The target is a DsrE family protein from Halomonas.

Target sequence: MVDDVSRLITLSRAPYDSNTLREGLDVALVAAAFGEPVTLLFQGQGVLALVKDQAAGAPGQKAVHPILAMLEMYDIDELLVAEESLLRLGLAAEQLIPAAQVISNAELAALYRGGRDILHF

Starting binder: SRADLRPALTAIRDFLLDLLTRNRLGQSYEARRFAEAIIEQGAERFVRRLRRDARVTAEQLREIGEDAIRSGGGLLEVIRRWRRLAQ

This is the structural model for those sequences.
Amino acid sequence: MVDDVSRLITLSRAPYDSNTLREGLDVALVAAAFGEPVTLLFQGQGVLALVKDQAAGAPGQKAVHPILAMLEMYDIDELLVAEESLLRLGLAAEQLIPAAQVISNAELAALYRGGRDILHF
Amino acid sequence: SRADLRPALTAIRDFLLDLLTRNRLGQSYEARRFAEAIIEQGAERFVRRLRRDARVTAEQLREIGEDAIRSGGGLLEVIRRWRRLAQ
Repeated sequence: MVDDVSRLITLSRAPYDSNTLREGLDVALVAAAFGEPVTLLFQGQGVLALVKDQAAGAPGQKAVHPILAMLEMYDIDELLVAEESLLRLGLAAEQLIPAAQVISNAELAALYRGGRDILHF
Repeated sequence: SRADLRPALTAIRDFLLDLLTRNRLGQSYEARRFAEAIIEQGAERFVRRLRRDARVTAEQLREIGEDAIRSGGGLLEVIRRWRRLAQ
């Protein structure tokens, strides 16, 4: 329904530092279960949740990967990653899972201006 | 609608808020606040859609939710089953 609230959920904490990122993903699933459009924005250390299962330094990926399947089931397909955050961490886009969509600073600004209800984690 | 939907709305909210606690969702104050707001808003929209049908009762919603839990589902499966009734 077009009159549903659109949610932008930002995820900025590393998956291994706290349960905050997982709680943000759970909140996103609740919103999507109600049929609300949901966009996820990974920024800061939150980007680490989307790194492929490649290195011993990627803790918490086990805890996040099952929830990624749930996101797809509930039609959450906008998994956005702030380009500046990748650059600060020294990561390349190719190190992220295929579902991740890297966005520029201009696209990020447009996202914040889009009138979505913003929930920060 | 002249049908009293407060019992259905209350049943939906209480059931989902109880599941938040049991699923450990909302352990931080902030996550709990966000989840409660989403549930409140979603439940209100859902009940408004049901009002057009008038055939669904609070007891039926409770029974469907409990069956979802008995089948191994959780909060998300309960919400999905209730949405199907509103479609």

All structures and binding outcomes here are computed predictions, not lab measurements.

Problem: The binder's Leu25 sits in a loop and rests against the target's Asp26. Does predicted binding go down after L25K?

Solution: No, it goes up, and this variant becomes the parent, the design that later changes build on. Lys25 makes no lasting contact itself. Elsewhere, binder Arg48 gains a salt bridge to target Asp3, while binder Gln27 loses a backbone hydrogen bond to target Glu23. Lysine may suit the acidic surroundings better than leucine.

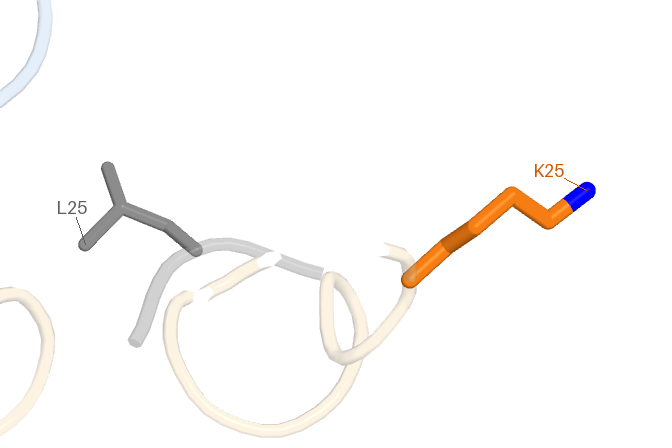
L25K, old binder overlaid on the new pose, with the old side chain gray, the new one orange and no target residue (otherwise blue) near enough to draw. In every panel, a dashed line is a polar contact in that particular model; some don't hold up in repeat predictions, and the text doesn't count them.

Problem: Binder Leu76, in helix 4, packs against target Leu29, Val30 and Tyr74. Would L76P improve the design?

Solution: Probably not; it looks far worse. Pro76 still touches Leu29 and gains a backbone hydrogen bond to Tyr74, but loses Val30, and the Arg48 salt bridge also goes. Proline is short and strains helices, so it likely fits this hydrophobic patch poorly.

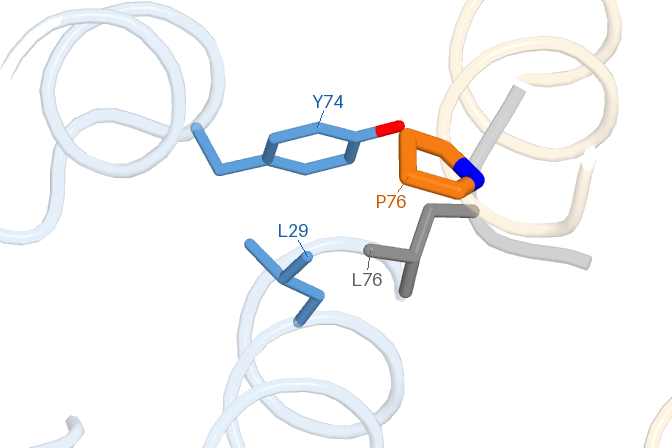
L76P beside target Leu29 and Tyr74, old binder overlaid on the new pose.

Problem: Binder Arg51, in a loop, has no stable contact with the target. How does R51A compare with the parent?

Solution: It probably underperforms by a wide margin, and no reliable bound pose emerges. The contacts do not explain why.

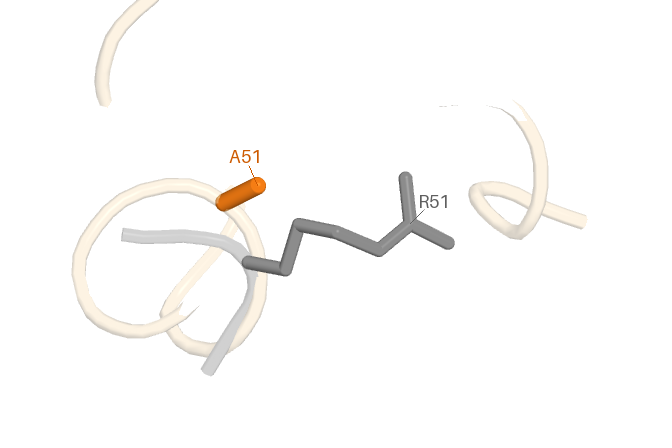
R51A overlaid on the parent's pose, with no target residue in range.

Problem: Binder Glu44, in helix 2, makes no lasting target contact. Does E44S compromise recognition?

Solution: Yes, predicted recognition suffers badly. Ser44 stays out of contact too, but binder Arg48 loses its salt bridge, and binder Leu76 slips off target Leu29 and Val30 as its neighbor Leu75 moves in. The effect seems indirect, perhaps because glutamate supports the helix better than serine.

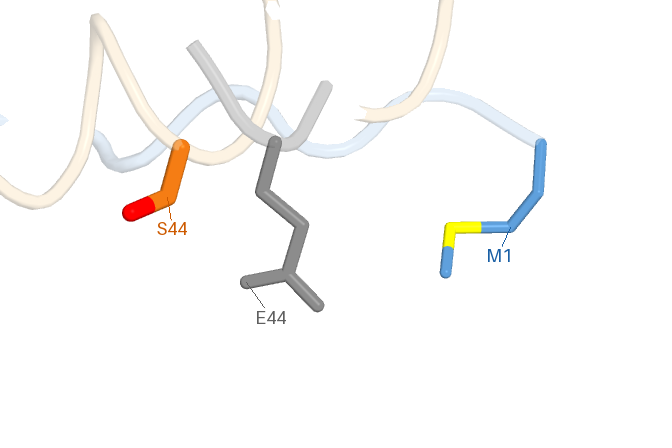
E44S near target Met1.

Problem: Binder Ile38, in helix 2, lies against target Val30 and Ala31. Does I38V reduce affinity?

Solution: Yes, predicted affinity falls sharply, and the placement of the binder becomes uncertain. Valine is just one carbon smaller, which suggests that this patch needs isoleucine's full reach.

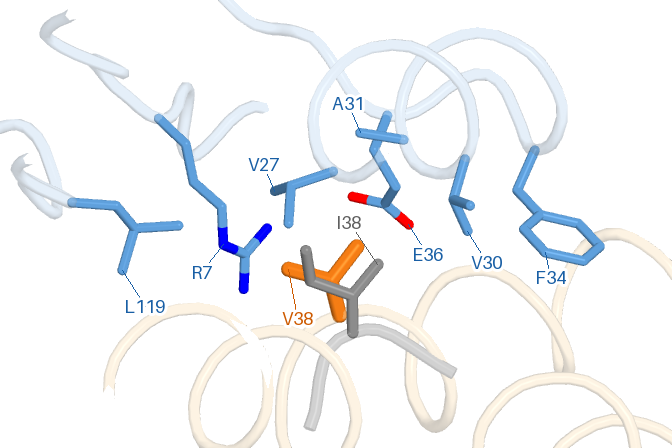
I38V with target Arg7, Val27, Val30, Ala31, Phe34, Glu36 and Leu119.

Problem: Binder Gln41, in helix 2, hydrogen-bonds to target Arg7. Is Q41R affinity-enhancing, affinity-reducing or neutral?

Solution: Strongly affinity-reducing, by prediction. Arg41 forms a salt bridge with target Glu36 but brings its positive charge close to Arg7. The pose shifts, and binder Ser28 and Ala31 lose hold of target Glu23. Trading a hydrogen bond for repulsion probably costs more than the bridge repays.

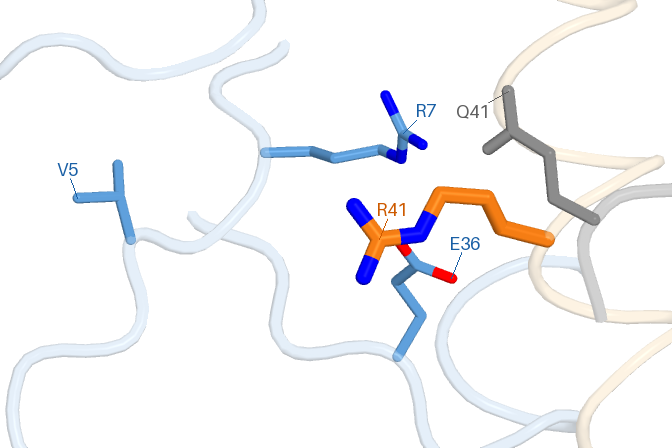
Q41R with target Val5, Arg7 and Glu36.

Problem: Binder Ile79, in helix 4, nestles against target Ala33 and Phe34. Does binding weaken after I79L?

Solution: Yes, it is predicted to weaken greatly. Leu79 keeps Ala33 but exchanges Phe34 for Leu29. The binder shifts, and its Ser28 and Ala31 come away from target Glu23. The two side chains are equal in size, so the difference likely lies in their branching.

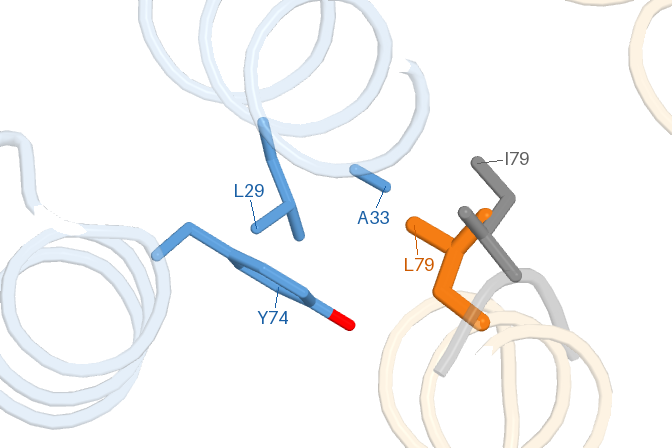
I79L with target Leu29, Ala33 and Tyr74, old binder overlaid on the new pose.

Problem: Would L76M, at the binder leucine that covers target Leu29, Val30 and Tyr74, make a better design?

Solution: Probably not; it looks much worse, with no dependable pose. Methionine is hydrophobic and comfortable in helices, so taken with the proline result, this suggests that leucine's particular shape matters.

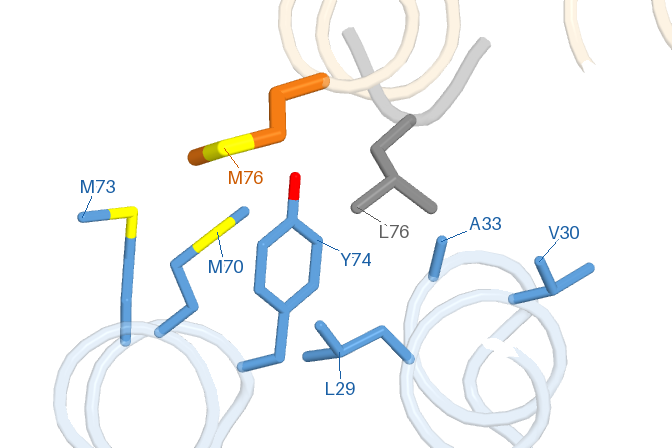
L76M overlaid on the parent's pose, among target Leu29, Val30, Ala33, Met70, Met73 and Tyr74.

Problem: Binder Glu77, in helix 4, only grazes target Tyr74. How does E77Q measure up to the parent?

Solution: It probably underperforms. Gln77 has no stable contact, although binder Leu76 gains a backbone hydrogen bond to Tyr74. The contacts offer no clear reason for the decline.

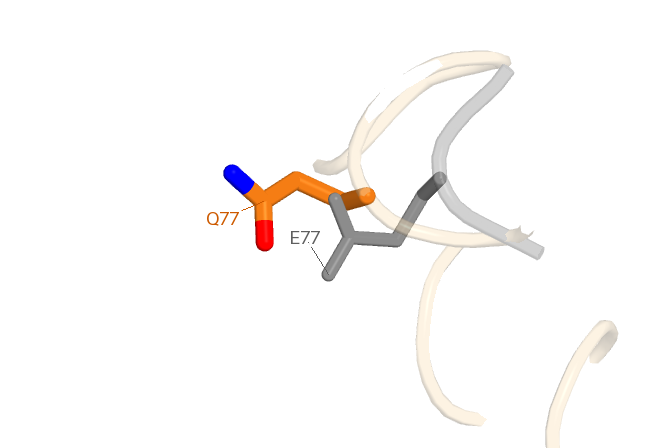
E77Q, with no target residue close enough to draw.

Problem: Binder Arg48, in helix 2, forms a salt bridge with target Asp3. Does R48F impair recognition?

Solution: Yes, predicted recognition is severely impaired, and the binder finds no convincing pose. Phenylalanine cannot pair with aspartate, and its ring is probably a poor match for the target's acidic N-terminal stretch.

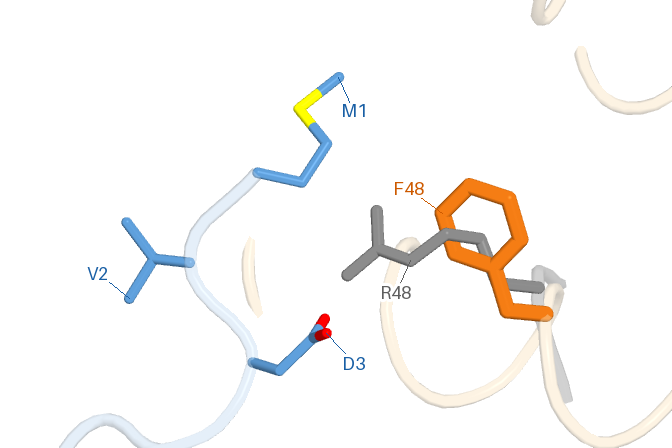
R48F overlaid on the parent's pose, near target Met1, Val2 and Asp3.

Problem: Binder Gly26, in a loop, just brushes target Glu23. Does G26F lower affinity?

Solution: No, it raises predicted affinity, and the variant carrying L25K+G26F becomes the parent. Phe26 lies across target Asp26, Val27 and Val30. Binder Lys25 now touches Asp26, and binder Gln27 recovers its backbone hydrogen bond to Glu23. The ring likely covers hydrophobic surface that glycine leaves open, and may steady the loop.

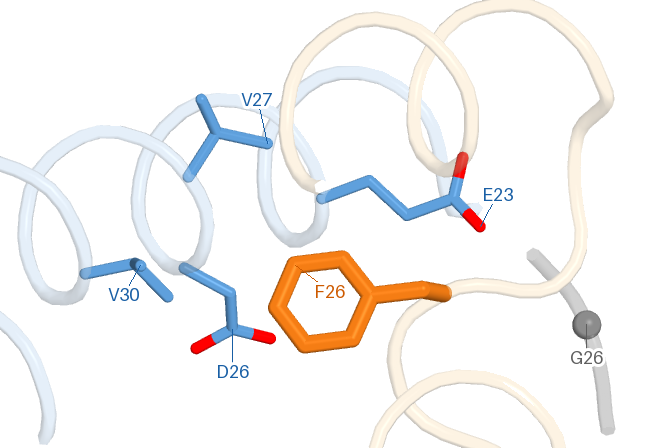
G26F with target Glu23, Asp26, Val27 and Val30, old binder overlaid on the new pose.

Problem: Binder Arg80, in helix 4, touches target Met73 and Tyr74 in the starting design but has no lasting contact in the parent. Does R80A enhance affinity, reduce it or neither?

Solution: It is predicted to be neutral, and the parent stays. Ala80 makes no stable contact either, so the long side chain appears dispensable in this pose.

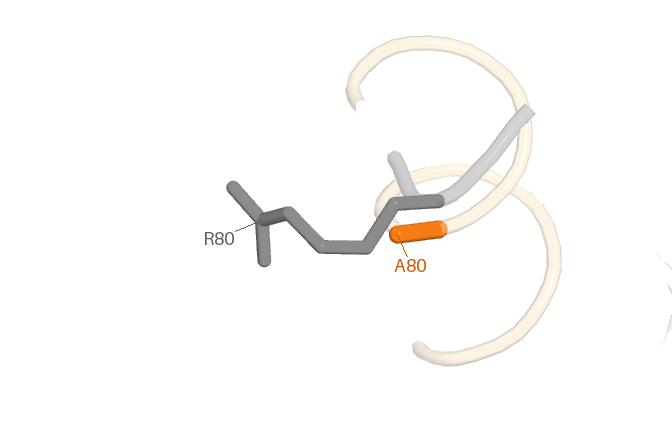
R80A, with no target residue in range.

Problem: With Phe26 in place, binder Leu76 still rests on target Leu29, Val30 and Tyr74. Does binding drop after L76P on this parent?

Solution: Yes, the predicted drop is steep, and no trustworthy pose remains. The added loop contacts apparently cannot make up for a proline in helix 4.

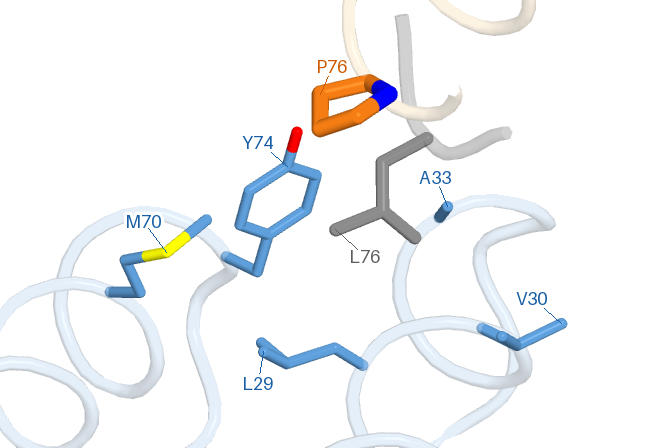
L76P overlaid on the parent's pose, among target Leu29, Val30, Ala33, Met70 and Tyr74.

Problem: Binder Ala37, in helix 2, has no regular contact with the target. Would A37R help?

Solution: Probably not; it looks about the same and is not kept. Arg37 reaches target Asp117 for a salt bridge but also approaches target Arg7. Attraction and repulsion may roughly cancel.

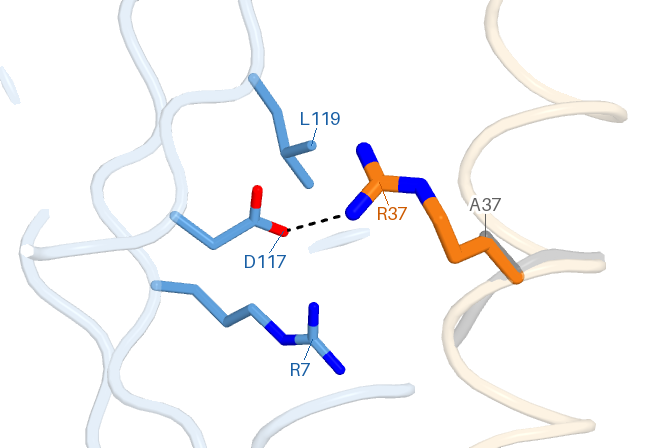
A37R with target Arg7, Asp117 and Leu119.

Problem: The binder's own Asp4, in a loop, makes no lasting target contact. How does D4E fare against the parent?

Solution: It probably matches the parent, which stays. Glu4 keeps the charge and remains off the interface, so little effect is to be expected.

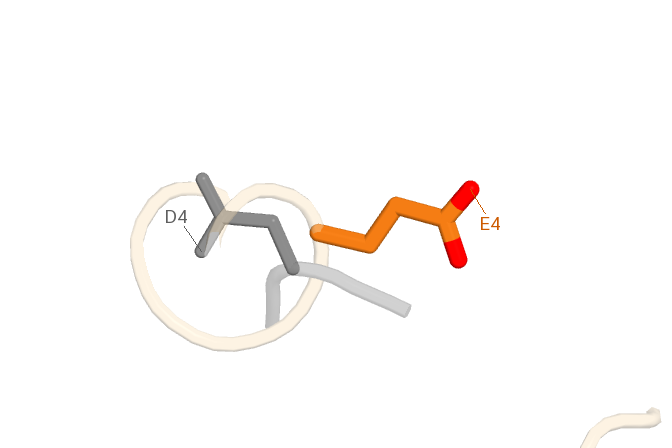
D4E, with no target residue near enough to show.

Problem: In the Phe26 parent, binder Ile79 still sits on target Ala33 and Phe34. Does I79L compromise recognition here?

Solution: Yes, predicted recognition worsens, though less than in the earlier round. Leu79 keeps both contacts and binder Lys25 gains a salt bridge to target Asp26, but binder Arg83 no longer packs against target Phe34. Leucine's shape may again disturb the fit around that ring.

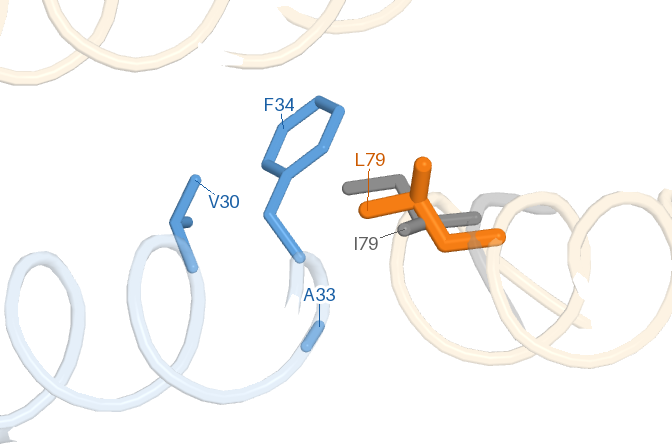
I79L with target Val30, Ala33 and Phe34.

The best design carries L25K+G26F. It is predicted to bind far better than the starting binder, with a confidently modelled interface.

Final binder: SRADLRPALTAIRDFLLDLLTRNRKFQSYEARRFAEAIIEQGAERFVRRLRRDARVTAEQLREIGEDAIRSGGGLLEVIRRWRRLAQ

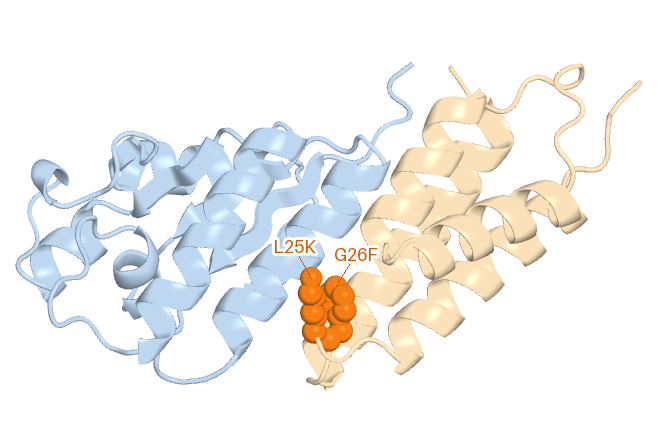
The final complex, with the target pale blue, the binder pale orange and the changed side chains as orange spheres.

For this target, the predictions favor closely fitted hydrophobic side chains along the helix running from its Val27 to its Phe34. On the binder, that means Phe26 over Val27 and Val30, Ile38 over Val30 and Ala31, Leu76 against Leu29, Val30 and Tyr74, and Ile79 against Ala33 and Phe34. Binder Leu16, Phe34 and Arg83 add to the packing, though no round tests them.

Around that core, the predictions favor complementary polar groups: lysine at binder position 25 near target Asp26, neutral Gln41 facing target Arg7, and Arg48 paired with target Asp3. In the final model, binder Gln27 and Ser28 also hydrogen-bond to target Glu23, while binder Arg45 and Arg49 pair with target Glu36 and Asp4.

They disfavor proline at binder position 76, arginine at 41, phenylalanine at 48, and even the conservative swaps I38V, L76M and I79L. Binder positions 4, 37 and 80 tolerate the changes tried, but Glu44, Arg51 and Glu77 seem worth keeping despite little or no direct contact.